# Changing a nanobody against an archaeal ASCH domain protein

The target was an ASCH domain-containing protein from a Candidatus Bathyarchaeota archaeon: MPLFMVKKEAFDSCRFGKRDVDLRAVKPQWKNSKVGDIATIQCGRNLLRKRITKVHRGSLARIFKDVNYKRIFPEASTVFEAVRATRELYPDADEFMAFELEDII

The starting binder was a 122-residue nanobody: QVQLVETGGGLVQAGGSLRLSCAASGNFFSIVSMGWYRQAPGKQRELVAAISRLGSTKYADSVQGRFTISRDNAKNAVYLQMNSLTPEDTAVYFCNAFVRSRDRYGGGEDYWGQGTQVTVSS

Predicted structure:
Amino acid sequence: MPLFMVKKEAFDSCRFGKRDVDLRAVKPQWKNSKVGDIATIQCGRNLLRKRITKVHRGSLARIFKDVNYKRIFPEASTVFEAVRATRELYPDADEFMAFELEDII
Amino acid sequence: QVQLVETGGGLVQAGGSLRLSCAASGNFFSIVSMGWYRQAPGKQRELVAAISRLGSTKYADSVQGRFTISRDNAKNAVYLQMNSLTPEDTAVYFCNAFVRSRDRYGGGEDYWGQGTQVTVSS
């Protein structure tokens, strides 16, 4: 069960559905996460649970061809802003995973 | 291709109450979140309240405890109960919905109603 730590704005965007894809550099704690898994989104003591509905893996360029960047960074106005934000978080990463998420009813 | 229709605005005395309603219609895949924004003359439009599909709510600090947002998913409708109104609540109130498209390249879009005037007299 992957755990995605996020800042308050990202948490709020997830809670209200504007951010429904989580983008991570490939790491052991989520590299084996799969469709159907329950992901936890966390900001401080606040938790959300989401179901993973699709997993993308590849370069950042490949991810943004397949996934609209606003689903990850709703505040970004261009894909270049989304790439820059990703590089600030992961300056040295070459491979990424994107997890599409849905509400658990 | 989503239309939002607000009702319930008007003139009310300070300390009074109003209930705003908004219903969404048209072609949409899903309505993810709904909310209310307001804009007073000479000011920027600001969030008043929002509600998620599952019922989580968020309020502006200035209305916390006085306003209540609720949602009827079967009717695609959102409501704002406004209590203990003050002249500072005078504004045009806009219904908002965030609608997810079926296109995997679409990130979703905000739709807006035309607004309903709320005027609170002292």

At the site, the target's helical Phe16 lay against the binder's Ser33, Ala50, Ser52 and Lys58. The nanobody's third binding loop, CDR3, reached the target's loop residues Gly17, Lys18, Asp20 and Asn68. Numbering is sequential along each chain, with no antibody scheme applied.

No affinities were measured here; the structures and outcomes are all predictions. Each mutant was compared with the parent, the best design up to that point.

1. Ser33Asp/Ile51Asp/Arg100Tyr scored far below the parent. Ser33, in CDR1, had hydrogen-bonded to the backbone of target Phe16, while Arg100, in CDR3, had formed a salt bridge with target Asp20. Ile51 had only grazed Phe16. The mutant could not be placed reliably, so the lost salt bridge and the new negative charges remained equally open to suspicion.

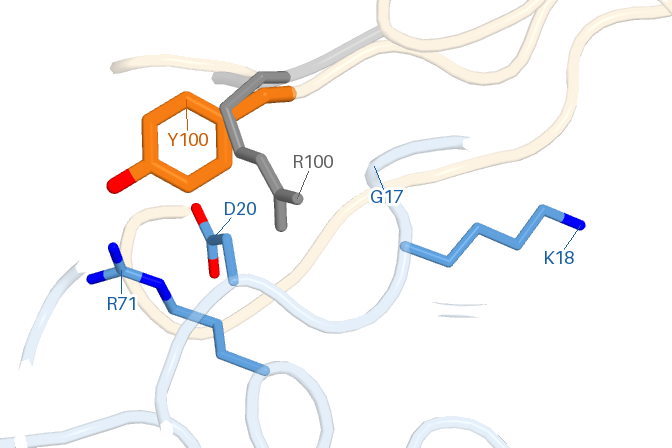
Arg100Tyr overlaid on the parent's pose near target Gly17, Lys18, Asp20 and Arg71, with the old side chain gray, the new one orange and target residues blue. The close-ups each come from a single predicted structure, whose polar contacts are dashed; a bond that most other predictions lack is treated as absent in the text.

2. Phe98Asp was computed to be strongly unfavorable. The CDR3 ring had rested against target Lys18, and without it no dependable binding arrangement emerged. Aspartate might seem a natural partner for lysine, but the result suggested that a nonpolar surface mattered more here than an opposite charge.

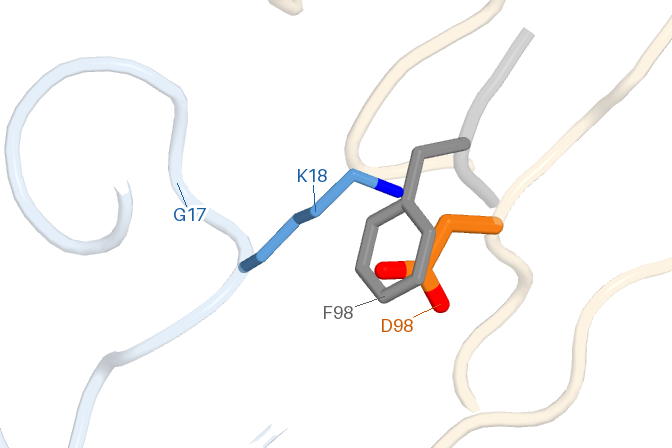
Phe98Asp beside target Gly17 and Lys18.

3. Ile51Val/Phe98Val/Tyr105Phe scored below the parent. Position 51 stayed at the fringe of target Phe16, and Val98 touched target Gly17 instead of Lys18. Phe105 leaned on target Asn68 but lacked the backbone hydrogen bond that Tyr105 had made. Either CDR3 change could have been responsible.

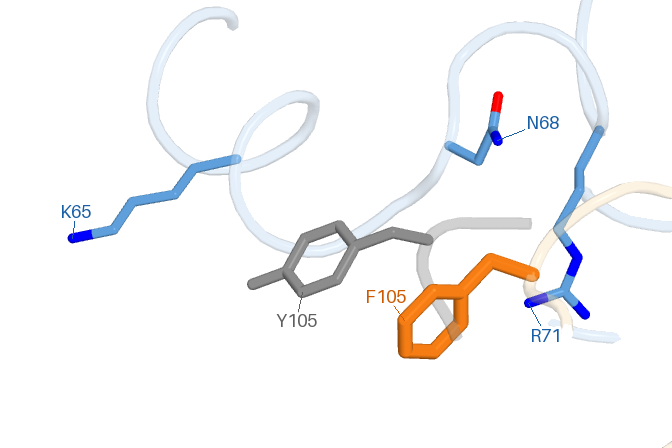
Tyr105Phe near target Lys65, Asn68 and Arg71.

4. Val32Arg/Tyr105Asn scored above the parent and replaced it. Val32 had simply sat against target Gly17, whereas arginine also hydrogen-bonded to that backbone and reached target Asp20 for a salt bridge. Binder Arg100 gave up its own bond to Gly17, and Asn105 only brushed target Asp66 and Asn68. The new charge pair was the likelier benefit, although the changes were not separated.

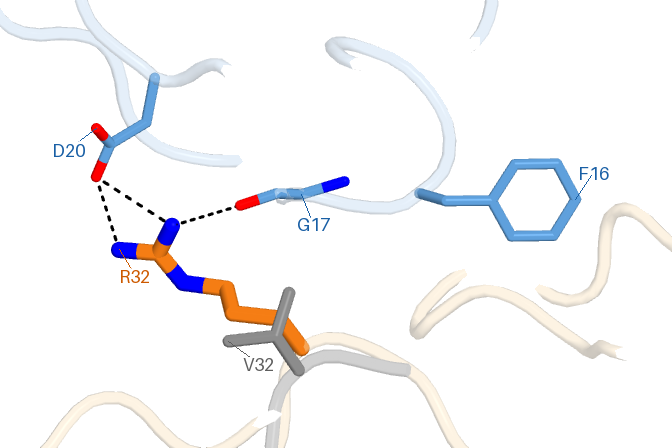
Val32Arg with target Phe16, Gly17 and Asp20.

5. Leu54Val/Asp103Gly/Arg104Ser was computed to be favorable and was carried forward. Val54 touched target Asp103 as leucine had. In CDR3, binder positions 103 and 104 had previously made no lasting contact, but now their backbones hydrogen-bonded to target Arg71. Ser104 also nestled against target Val67, bonded to Glu100 and paired backbone to backbone with Asn68. Smaller residues may have let the loop settle closer.

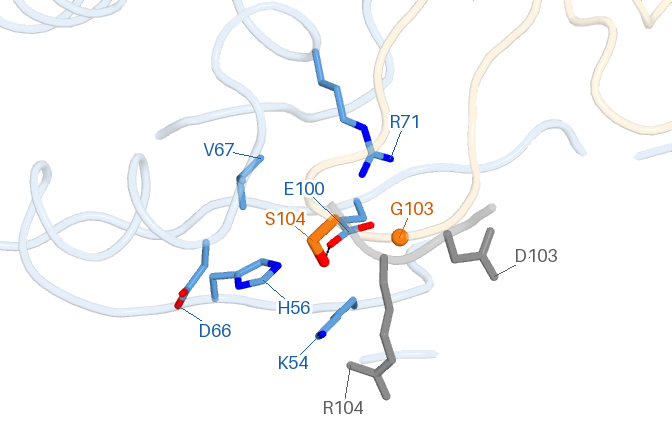
Arg104Ser and Asp103Gly among target Lys54, His56, Asp66, Val67, Arg71 and Glu100.

6. With Arg32Tyr/Arg100Ile, the design scored well below the parent. Arg32 had paired with target Asp20, and Arg100 had lain against target Arg71 while bonding to the Lys18 backbone. No trustworthy placement was found for the mutant. Removing the positive charges near Asp20 was a plausible cause.

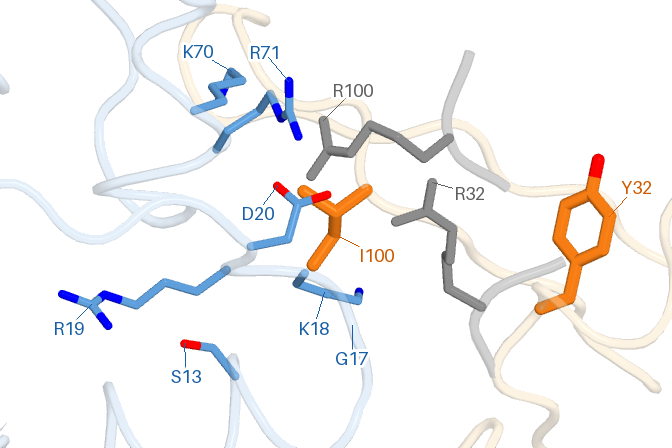
Arg100Ile and Arg32Tyr overlaid on the parent's pose near target Gly17, Lys18, Asp20 and Arg71.

7. Ser104His was computed to be unfavorable. Serine's hydrogen bonds to target Asn68, Arg71 and Glu100 gave way to a glancing contact with Asn68, and neighboring Gly103 also let go of Arg71. The ring probably could not fit where the small hydroxyl had.

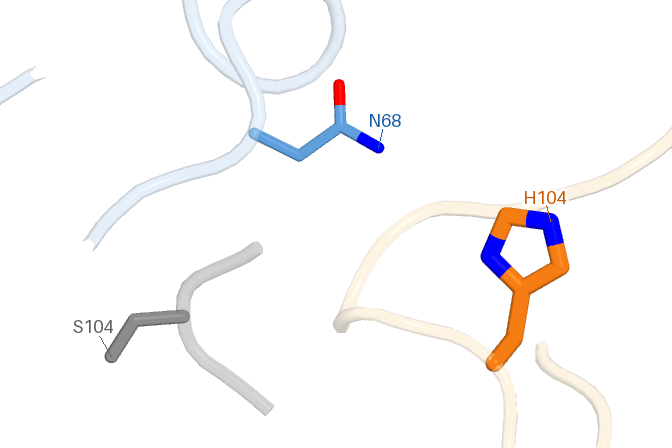
Ser104His near target Asn68, with the parent overlaid on the mutant's pose.

8. Phe98Trp/Gly103Asp scored far below the parent. Tryptophan kept the contact with target Lys18 but not Gly17. Restoring aspartate at binder position 103 came with the loss of that residue's bond to target Arg71, and Ser104 and Asn105 shed hydrogen bonds too. This hinted that the loop needed glycine's flexibility, though the larger ring could also have displaced it.

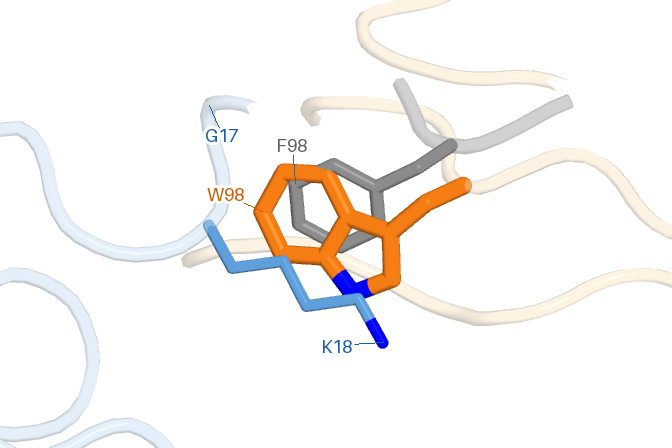
Phe98Trp beside target Gly17 and Lys18.

9. Ser52Arg, in CDR2, proved strongly unfavorable in the computation. Like serine, arginine touched target Phe16, and it added a bond to the target's Arg15 backbone and a salt bridge with its Asp103. However, it came close to the positive target Lys50, and binder residues 32, 33 and 53 lost packing contacts. Crowding and repulsion apparently outweighed the gains.

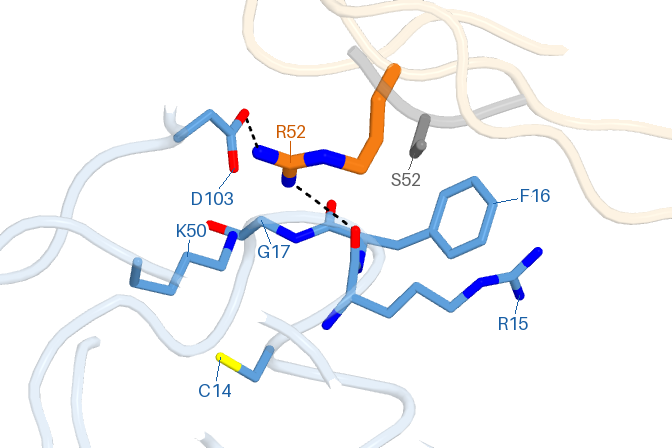
Ser52Arg among target Arg15, Phe16, Lys50 and Asp103.

10. Ser104Glu/Gly107Thr scored below the parent. Glutamate kept none of serine's contacts, perhaps being too long and too like target Glu100 in charge, and Gly103 lost its hold on target Arg71. Thr107 pressed more closely on target Asn68 than glycine had. New salt bridges elsewhere, including binder Lys58 with target Asp12, did not compensate.

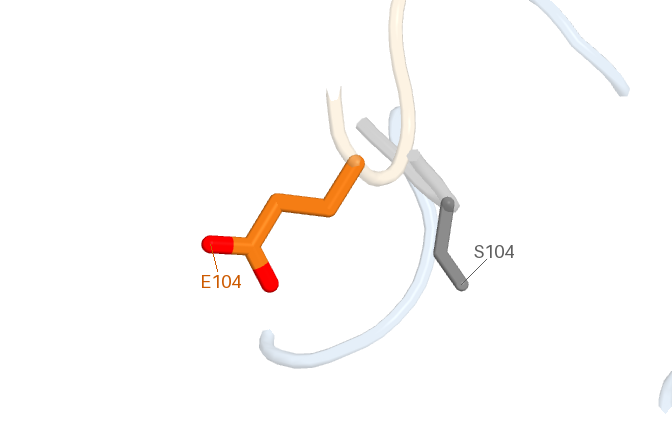
Ser104Glu with the parent overlaid on the mutant's pose and no target residue near enough to draw.

11. Ser52Asp/Val54Pro/Ser56Leu was computed to be highly unfavorable. These CDR2 positions had touched target Phe16, Asp103 and Arg15, respectively, and the mutant had no convincing position on the target. A charge against the phenyl ring or a proline constraining the loop could each have done harm.

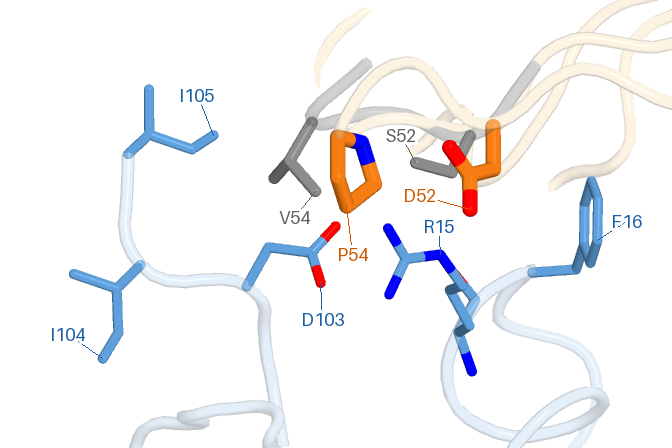
Ser52Asp and Val54Pro near target Arg15, Phe16, Asp103, Ile104 and Ile105.

12. Arg53Gln scored above the parent and became the new one. This CDR2 arginine had rested on target Ile105, while glutamine made only a faint contact with target Asp103. The contacts did not explain the improvement.

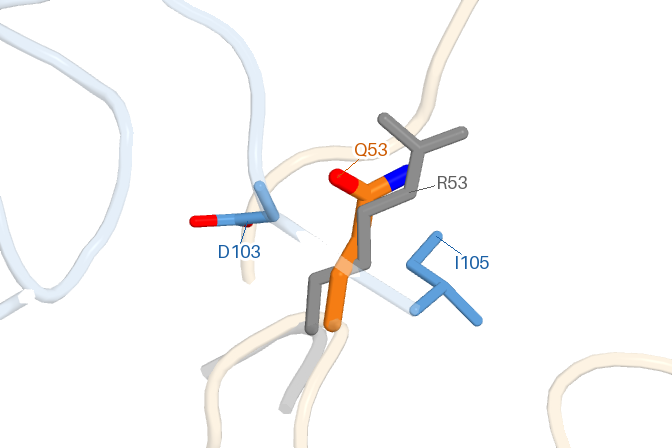
Arg53Gln near target Asp103 and Ile105.

13. On its own, Arg32Thr was computed to be unfavorable. Threonine still lay against target Gly17 and gained a hydrogen bond to the Phe16 backbone, but the salt bridge with Asp20 was gone. This isolated arginine's value and suggested that a short polar group could not substitute for its reach and charge.

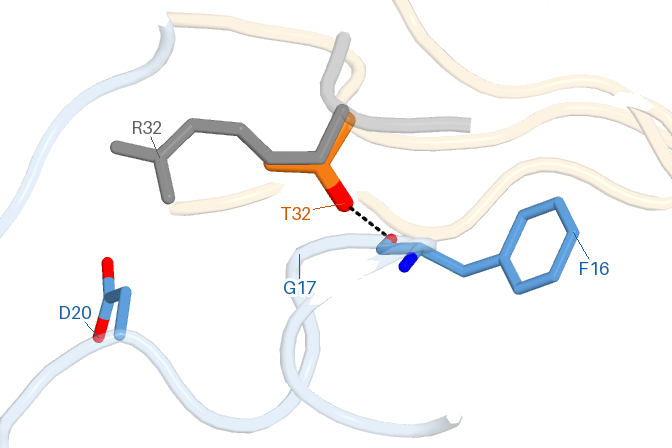
Arg32Thr with target Phe16, Gly17 and Asp20.

14. Phe98Tyr/Arg100Glu/Ser104Ala scored far below the parent. Tyrosine preserved the packing on target Gly17 and Lys18. Glu100 in the binder lost arginine's salt bridge with target Asp20, which it would be expected to repel. Ala104 lost serine's bonds to target Lys54, Asn68, Arg71 and Glu100. The latter two changes looked the more damaging.

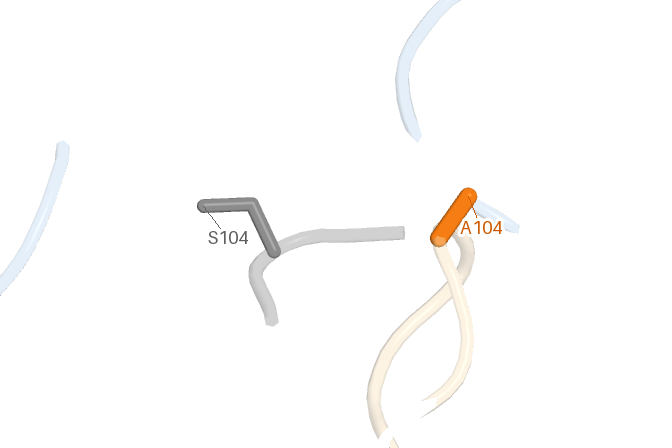
Ser104Ala with the parent overlaid on the mutant's pose and no target residue within drawing range.

15. Ser104Asp alone was computed to be very unfavorable. Aspartate held none of serine's partners, while Gly103 lost its backbone bond to target Arg71 and Asn105 its bond to target Asn68. Despite the nearby target Lys54 and Arg71, a negative charge did not suit this spot, and the surrounding loop seemed to depend on serine's fit.

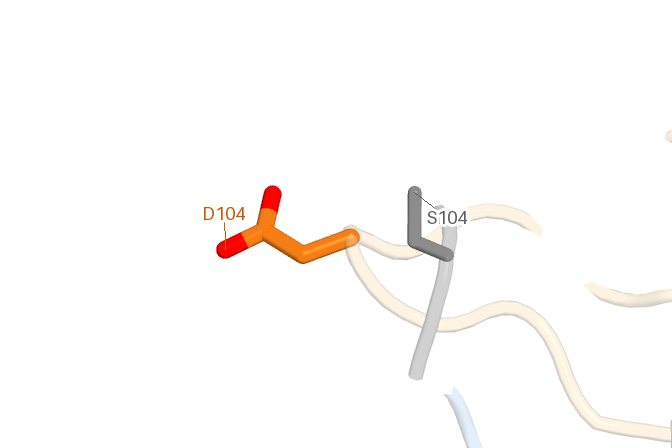
Ser104Asp with the parent overlaid on the mutant's pose and no target residue close enough to show.

16. Arg32Lys/Arg100Tyr scored well below the parent. Lysine kept the charge but only skimmed target Phe16, Gly17 and Asp103. Tyr100 hydrogen-bonded to target Asp20 and the Gly17 backbone, yet no salt bridge to Asp20 survived, and Gly103 and Ser104 lost bonds as well. Positive charge at position 32 was apparently not enough in this combination.

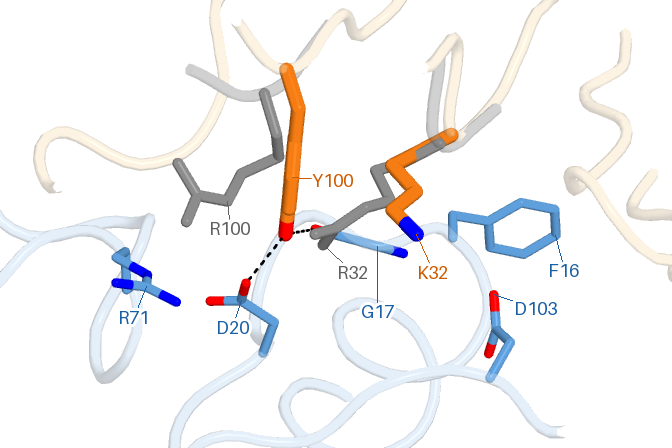
Arg100Tyr and Arg32Lys among target Phe16, Gly17, Asp20, Arg71 and Asp103.

17. Arg32Gly/Ser104Thr/Gly107Leu was computed to be strongly unfavorable. Glycine gave up arginine's contacts with target Gly17 and Asp20, and Thr104 kept none of serine's bonds despite retaining a hydroxyl. Leu107 lay more firmly on target Asn68, but Gly103 and Asn105 lost backbone bonds. Threonine's extra methyl may have been too bulky, though the other changes clouded that reading.

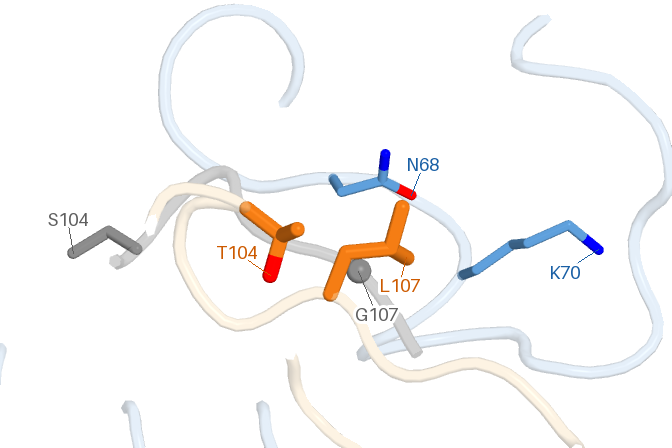
Ser104Thr and Gly107Leu near target Asn68 and Lys70, with the parent overlaid on the mutant's pose.

The best design was mutant 12, which carried Val32Arg/Arg53Gln/Leu54Val/Asp103Gly/Arg104Ser/Tyr105Asn. It scored far above the start and had a confidently predicted interface: QVQLVETGGGLVQAGGSLRLSCAASGNFFSIRSMGWYRQAPGKQRELVAAISQVGSTKYADSVQGRFTISRDNAKNAVYLQMNSLTPEDTAVYFCNAFVRSRGSNGGGEDYWGQGTQVTVSS

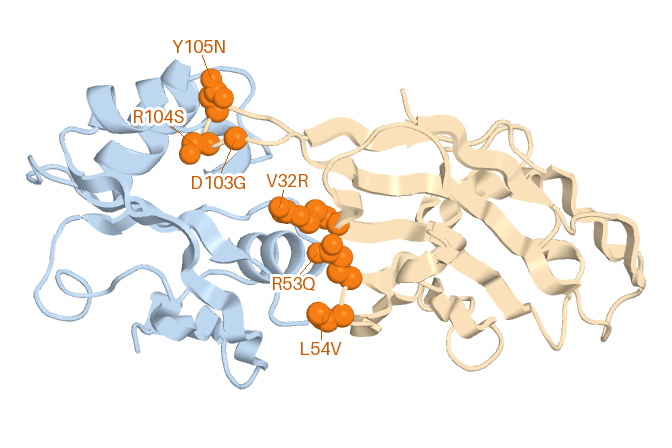
The final complex, with the target pale blue, the binder pale orange and side chains that differ from the start as orange spheres.

For this target, the predictions favored small, uncharged binder residues around Phe16, namely Ser33, Ala50 and Ser52, with Lys58 alongside pairing with target Asp12. They favored phenylalanine at 98 against target Gly17 and Lys18, with binder Asp110 matching that lysine's charge. Arginines at 32 and 100 suited target Asp20, although position 100 was never changed alone. Glutamine was preferred to arginine at 53, for reasons that stayed unclear.

In CDR3, the predictions favored the compact Gly103, Ser104 and Asn105 stretch, whose backbone bonded to target Asp66, Asn68 and Arg71 while serine reached target Lys54 and Glu100. Position 104 appeared to need a small, neutral hydroxyl side chain, since every mutant that replaced the serine scored lower. The things to avoid were bulk or charge at 52 and 104, an acid at 98, and giving up the arginines facing Asp20.